# Mutating a minibinder against the SIRV coat protein

The target is the SIRV coat protein: MQTNVPKFTAVAEQVSAVLSQYGITGPNRAIYQGFGLKVARALNRLGGGPALVNMINGLKAYYISAFNANPTVLDAVTDIITGSPTGYVSGGSGHHHHHH

The starting binder is: MKLVEVMKKTLRKLKKEKVSNEGINWAKEEFLKDAISNLENPDYEVTKSDKVIYKKFANTLGDDELKEEIYEEIKKL

Predicted structure:
């Protein structure tokens, strides 16, 4: 039985577009597709903010050390999946606090 | 022992370990869950790319016995 994560087909298409832009071919594409899937799961679980940033930084560090992934490509994959509203990834606004 | 069972053993060991970097640990656990799910799917065929990726994952394990077990089971695929 297939797992129940229907939005991840779009993630694979987004990652593939980035990989084509960077000329990534062969088995390395699977590495970046796996990374993108985990970014999407982290986004779905955490929504944004410092918790998401920390999780994604750990994912990037792991993929660099374990799979020799290119940090520039990991950043591009992260940006396309998160939709890069700068506020979610860059941390807070100048007025924070008070949550919400 | 089949590759899927070695992966399950590895996941149990990782869940018992305390680590300071939750992102790296979570990445390893999620990799293992995905690998186990694929290996348990009778329609899933392990590709040459999968074998390379599983070996690279195994290289990140600090336990040389688990690494060797994963390599040996990959040869049987």
């Amino acid at each position: 039985m297939q797992t129940n994560v229907p939005k991840f087909t779009a993630v694979a298409e987004q990652v593939s577009a980035v990989l084509s832009q960077y000329g990534i071919t062969g088995p390395n594409r699977a590495i970046y597709q796996g990374f993108g899937l985990k970014v999407a799961r982290a986004l779905n679980r955490l929504g944004g903010g410092p918790a998401l940033v920390n999780m994604i930084n750990g994912l990037k560090a792991y993929y660099i050390s374990a799979f020799n992934a290119n940090p520039t490509v990991l950043d591009a994959v992260t940006d396309i999946i998160t939709g890069s509203p700068t506020g979610y990834v860059s941390g807070g606004s100048g007025h924070h606090h008070h949550h919400h | 022992m089949k590759l899927v069972e070695v992966m399950k053993k590895t996941l149990r060991k990782l869940k018992k370990e305390k680590v300071s970097n939750e992102g790296i640990n979570w990445a390893k656990e999620e990799f293992l869950k995905d690998a186990i799910s694929n290996l348990e799917n009778p329609d899933y065929e392990v590709t040459k790319s999968d074998k390379v990726i599983y070996k690279k994952f195994a290289n990140t394990l600090g336990d040389d016995e688990l690494k060797e077990e994963i390599y040996e089971e990959i040869k049987k695929l």

All complexes here are computer models, and the binding outcomes drawn from them are predictions, not measurements.

Variant 1. We begin with K56V in the binder's third helix, where the lysine rests against target F67. The change is predicted to hurt binding. The model finds no reliable placement for this variant, perhaps because short, branched valine reaches the ring poorly and is less suited to a helix.

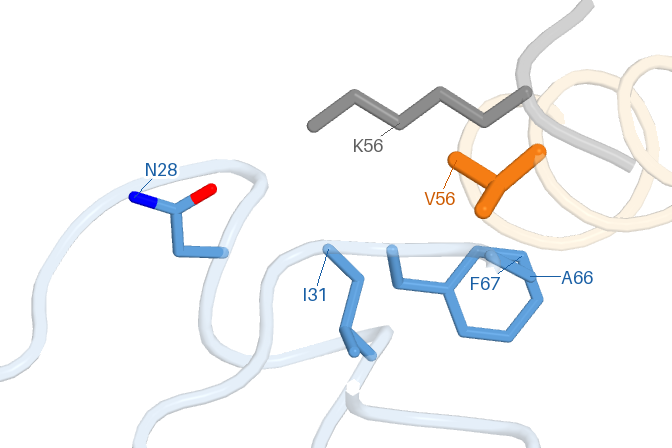
K56V near target I31, A66 and F67, with the old side chain in gray, the new one in orange and target residues in blue. Each close-up shows one of several predicted models, with close polar atoms joined by dashes; the description keeps to bonds found in a majority of the models.

Variant 2. K28W replaces a lysine in the binder's second helix that lies against target Y62. Our model suggests that it greatly hinders recognition of the target. The binder's position becomes uncertain, possibly because a rigid indole cannot fit where a flexible chain does.

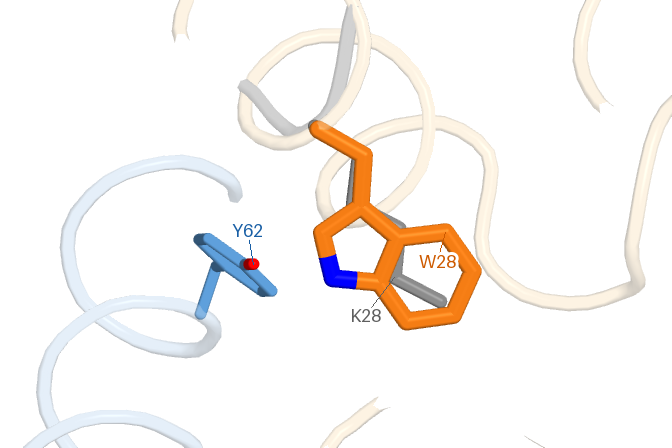
K28W beside target Y62, overlaid on the earlier design's pose.

Variant 3. Consider T60W, in the third helix, where the threonine hydrogen-bonds to target Y62 and touches both Y62 and A66. Predicted binding falls. No dependable complex emerges, and the likely costs are the missing hydroxyl and the added bulk.

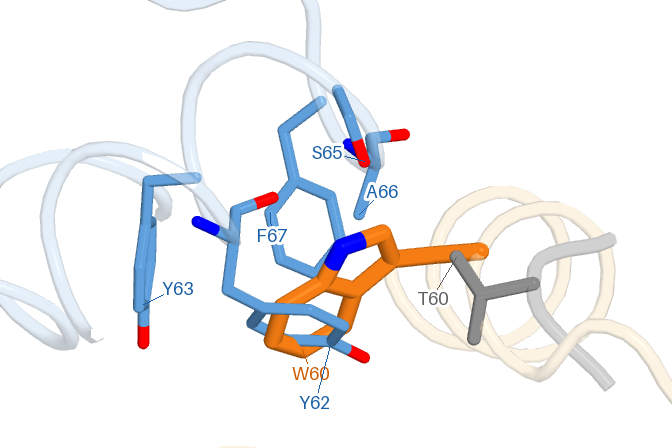
T60W near target Y62, A66 and F67, overlaid on the earlier design's pose.

Variant 4. A27L enlarges a second-helix alanine that sits against target Y62. According to the prediction, the binder becomes worse at holding the target. The model cannot settle on an arrangement, which suggests that the helix lies too close here to admit leucine.

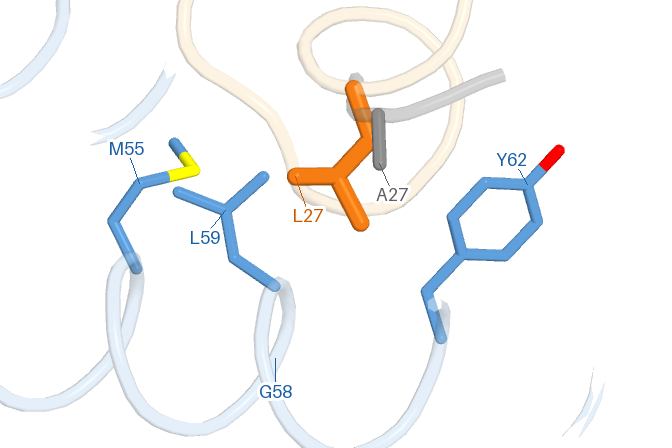
A27L near target G58, L59 and Y62.

Variant 5. G23N+D34E alters two sites in the second helix: G23 grazes target M55, G58 and L59, while D34 forms salt bridges with target K38 and R41. The predicted call is much weaker binding than the running best. The docking is uncertain. Asparagine may crowd the surface, or the longer acid may misplace its charge, but we cannot separate these effects.

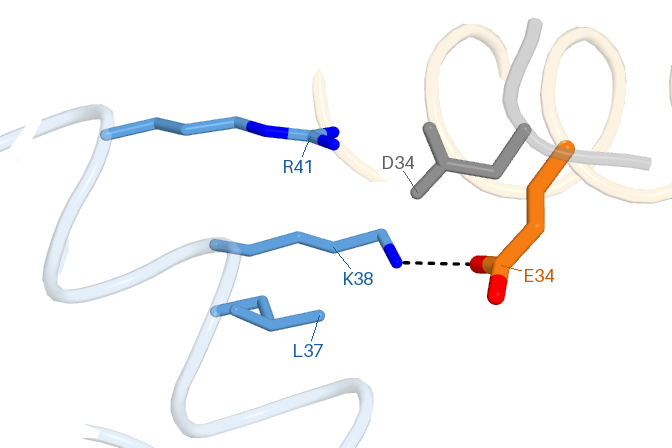
D34E near target L37, K38 and R41.

Variant 6. S49A removes a hydroxyl from a third-helix serine touching target P27. The change is predicted to be neutral, so the starting design remains the running best. Alanine keeps the contact, suggesting that the hydroxyl contributes little.

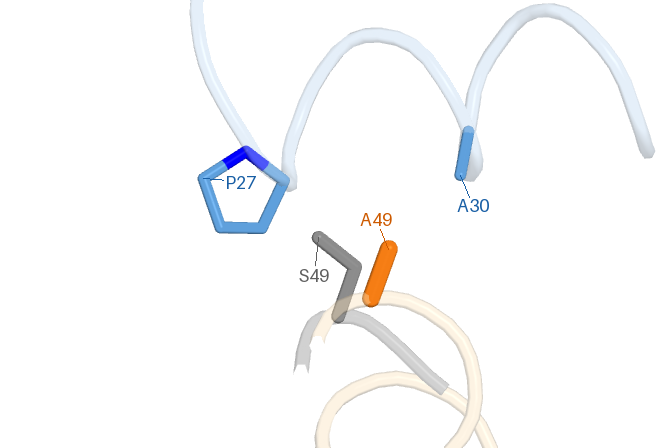
S49A near target P27 and A30.

Variant 7. W26F changes a second-helix tryptophan nestled among target K38, R41, A42, M55 and L59. Our model suggests that it greatly enhances recognition, and it becomes the running best. Phenylalanine keeps those neighbors and adds target R45, although binder I24 loses touch with target G58. The smaller ring probably fits better between the nonpolar residues and the hydrocarbon stems of the basic side chains.

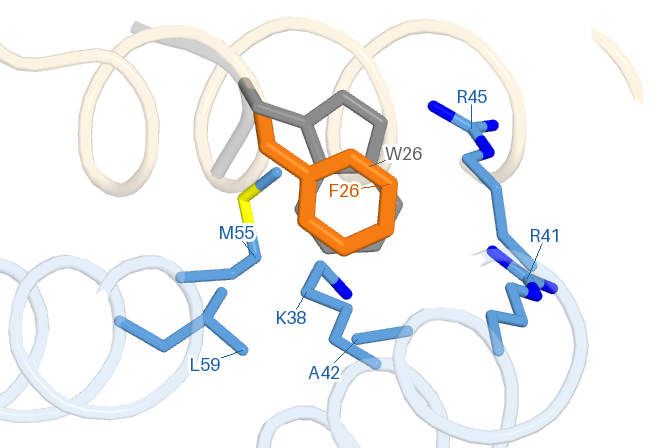
W26F among target K38, R41, A42, R45, M55 and L59.

Variant 8. Next comes F26Y, which adds a hydroxyl to the ring in that same pocket. Predicted binding improves, and this variant takes over as the running best. Tyrosine gives up contact with target R41 and R45 but hydrogen-bonds to the backbone of target K38 and A42, and binder F31 now meets target F67. The hydroxyl plausibly anchors a ring that already fits.

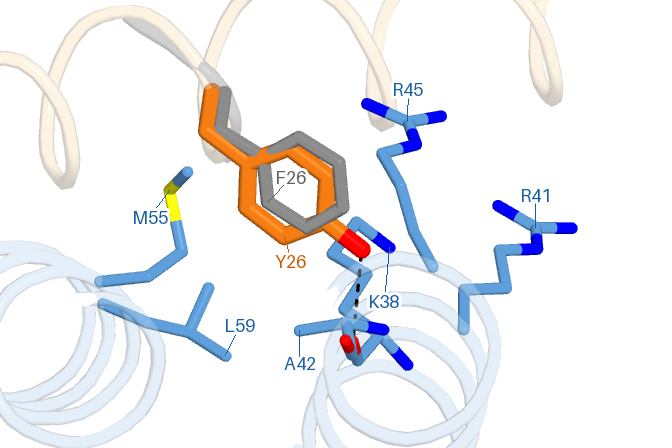
F26Y among target K38, R41, A42, R45, M55 and L59.

Variant 9. G23F puts a ring on the glycine that skims target M55, G58 and L59. According to the prediction, the binder is far worse at holding the target. It has no trustworthy placement. As in variant 5, there may be too little room for a side chain here.

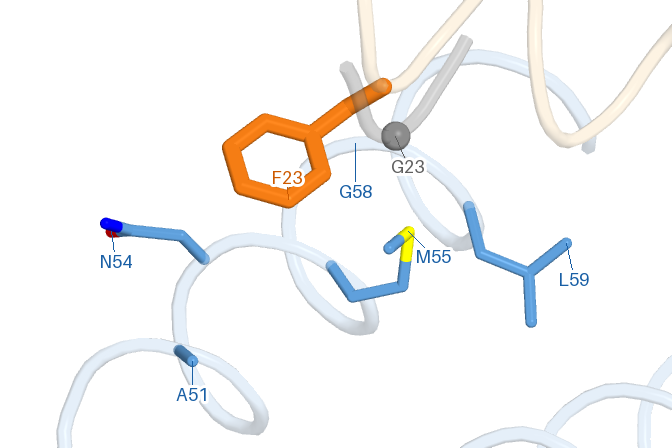
G23F near target M55, G58 and L59, overlaid on the earlier design's pose.

Variant 10. E30K reverses the charge of a second-helix glutamate that leans on target K38 and forms a salt bridge with target R41. Relative to the running best, predicted binding is sharply weakened. The model yields no convincing complex, probably because lysine turns attraction to this basic patch into repulsion.

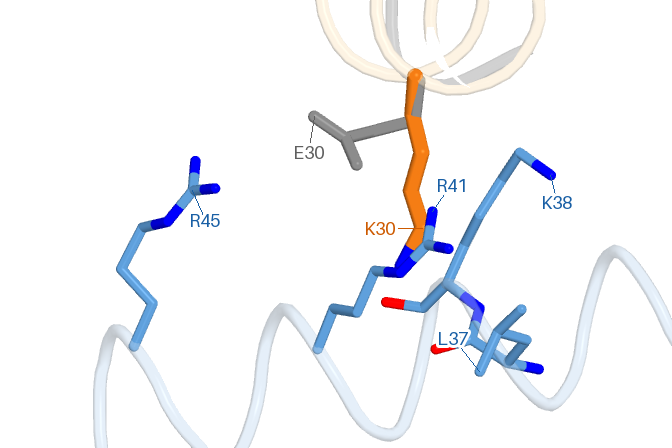
E30K near target K38, R41 and R45, overlaid on the earlier design's pose.

Variant 11. K28Y returns to the lysine lying against target Y62. The change is predicted to hurt binding badly. The new tyrosine still touches Y62, but binder T60 loses its hydrogen bond to that residue. Together with K28W, this suggests that an aromatic ring here disturbs the fit around Y62.

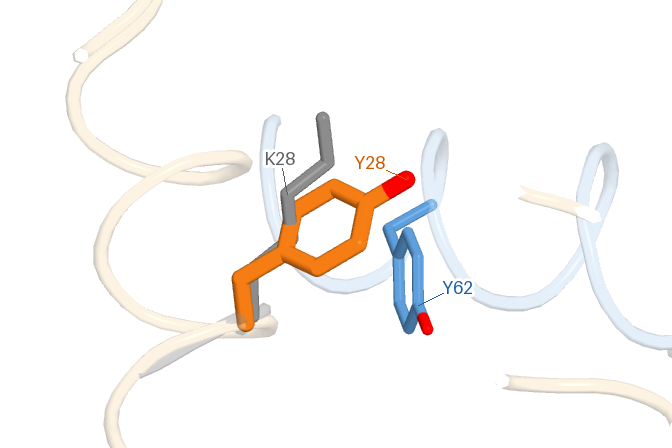
K28Y beside target Y62.

Variant 12. K56M+T60S changes the lysine against target F67 and the threonine that touches target A66 and hydrogen-bonds to target Y62. Our model suggests that the pair enhances recognition, and both mutations join the running best. All those contacts persist, and binder F57 now reaches target F67. Methionine offers length without charge, and serine a hydroxyl with less bulk, but neither can be credited separately.

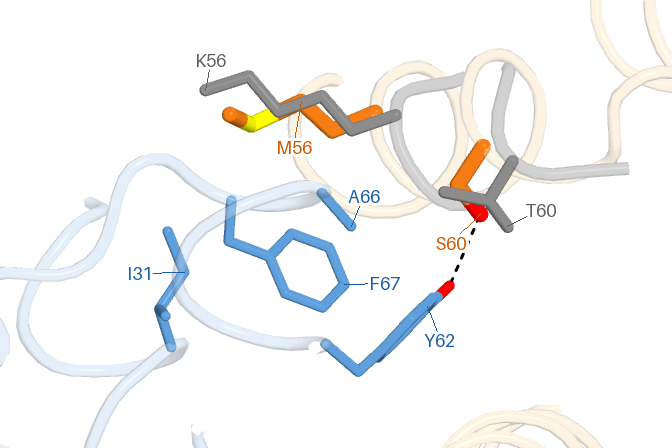
K56M+T60S near target I31, Y62, A66 and F67.

Variant 13. Now take Y26F+F57Y. Binder Y26 hydrogen-bonds to the backbone of target K38 and A42, and F57, in the third helix, contacts target F67. Predicted binding declines. F26 regains target R41 and R45 but cannot make those hydrogen bonds, while Y57 only brushes target Y62 and F67. Either loss could contribute.

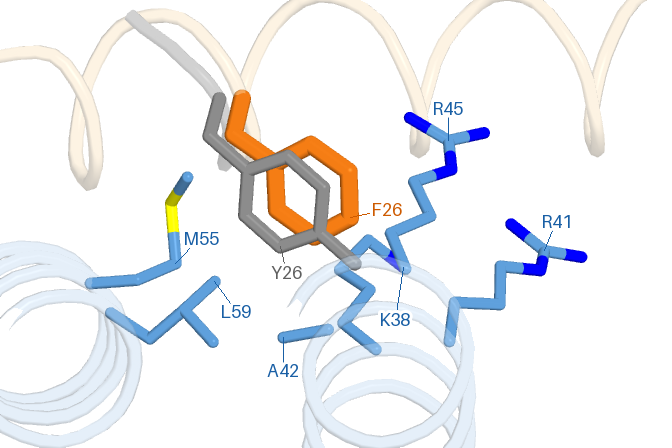
Y26F among target K38, R41, A42, R45, M55 and L59.

Variant 14. N21L+Y26E replaces a loop asparagine that scarcely reaches target G58, along with the tyrosine set among target K38, A42, M55 and L59. According to the prediction, the binder is much worse at holding the target. Its position is unresolved. Trading the ring for a charge in a partly nonpolar pocket is the likelier cause, though N21L may share the blame.

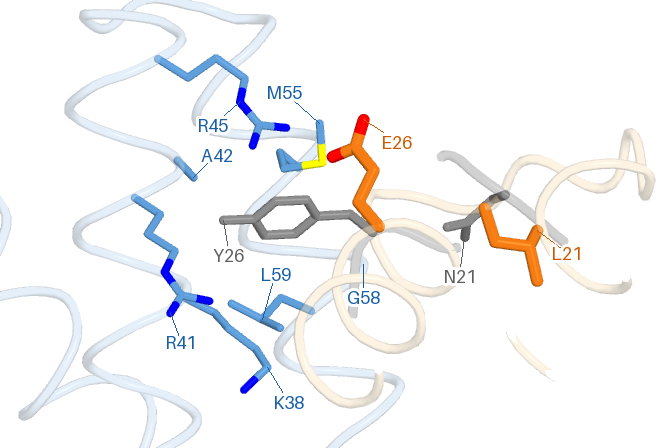
N21L+Y26E near target K38, A42, M55, G58 and L59, overlaid on the earlier design's pose.

Variant 15. S49D places an acid where serine touches target P27. The predicted call is essentially unchanged, and the running best keeps its serine. Aspartate holds the same contact, as alanine does, so this site seems tolerant of small residues.

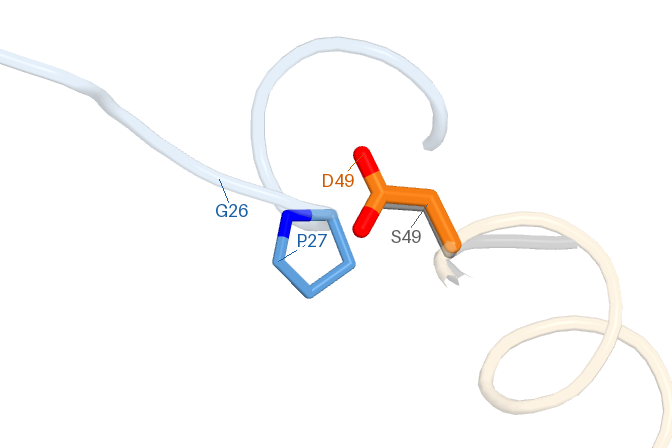
S49D near target G26 and P27.

Variant 16. I24V+Y26F shortens a second-helix isoleucine touching target Y62 and removes the hydroxyl that bonds to the backbone of target K38 and A42. The pair is predicted to be neutral and is not kept. Valine still reaches Y62, and F26 stays in its pocket without the hydrogen bonds. Given variant 8, either valine compensates or the hydroxyl matters less in this background; the contacts do not tell us which.

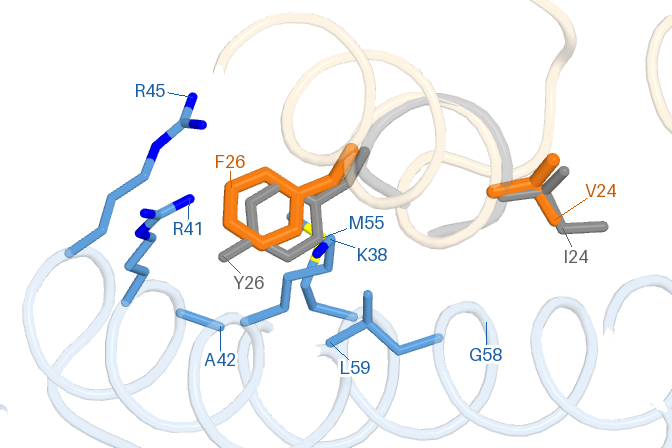
I24V+Y26F near target K38, R41, A42, M55, G58 and L59.

Variant 17. F57Y, now on its own, modifies the ring that contacts target F67. Our model suggests that it does not appreciably affect recognition, so F57 stays. Tyrosine lies against both target Y62 and F67. The decline in variant 13 therefore seems to stem from Y26F or from the combination.

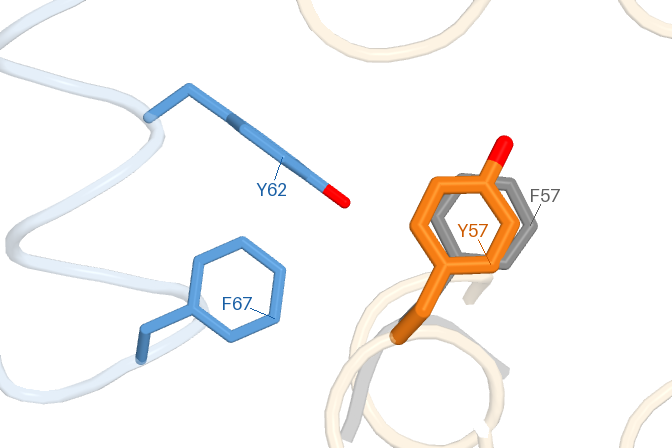
F57Y near target Y62 and F67.

Variant 18. Consider M56L, which swaps the methionine resting on target F67. Predicted binding is about the same, and methionine is retained. Leucine preserves the contact, so a nonpolar chain that extends farther than valine appears sufficient.

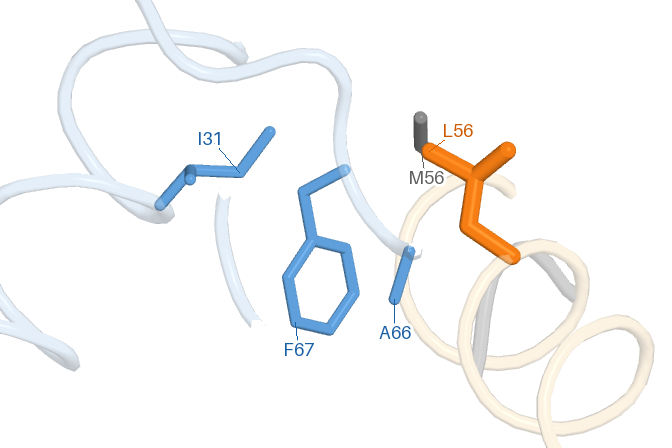
M56L near target I31, A66 and F67.

The best design overall is variant 12, which carries W26Y+K56M+T60S relative to the start. It has a confidently modeled interface and is predicted to bind far better than the starting binder.

Its sequence is: MKLVEVMKKTLRKLKKEKVSNEGINYAKEEFLKDAISNLENPDYEVTKSDKVIYKMFANSLGDDELKEEIYEEIKKL

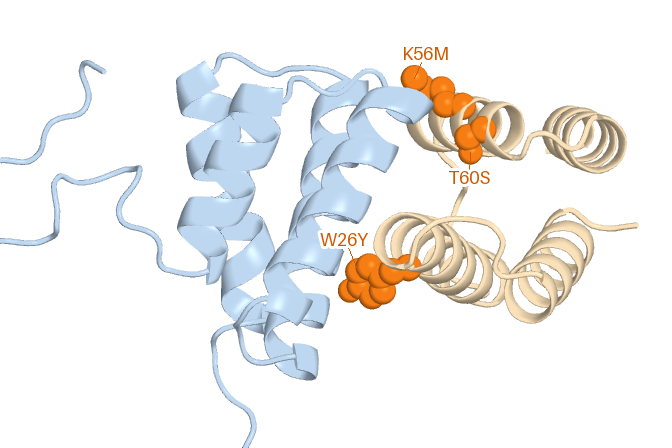
The final complex, with the target in pale blue, the binder in pale orange and side chains that differ from the start as orange spheres.

So what does this target want from a binder? The predictions favor a single aromatic ring at binder position 26, filling the pocket lined by target K38, A42, M55 and L59. Tyrosine is preferred because it can apparently bond to the target backbone, phenylalanine is a workable alternative, and tryptophan does much less well. Nearby, they favor keeping binder E30 and D34 opposite target K38 and R41, although D34 is only tested as part of a pair.

Around target Y62, the models favor a close fit: alanine at binder position 27, lysine at 28, isoleucine or perhaps valine at 24, and a small hydroxyl-bearing residue at 60. Target F67 is best served by methionine or leucine at binder position 56 and an aromatic at 57, with binder F31 and I53 completing the nonpolar cluster. Binder position 49 accepts serine, alanine or aspartate.

The predictions argue against added bulk at binder positions 23, 27 and 60, aromatic rings at 28, a positive charge at 30, valine at 56 and, probably, an acid in place of the ring at 26.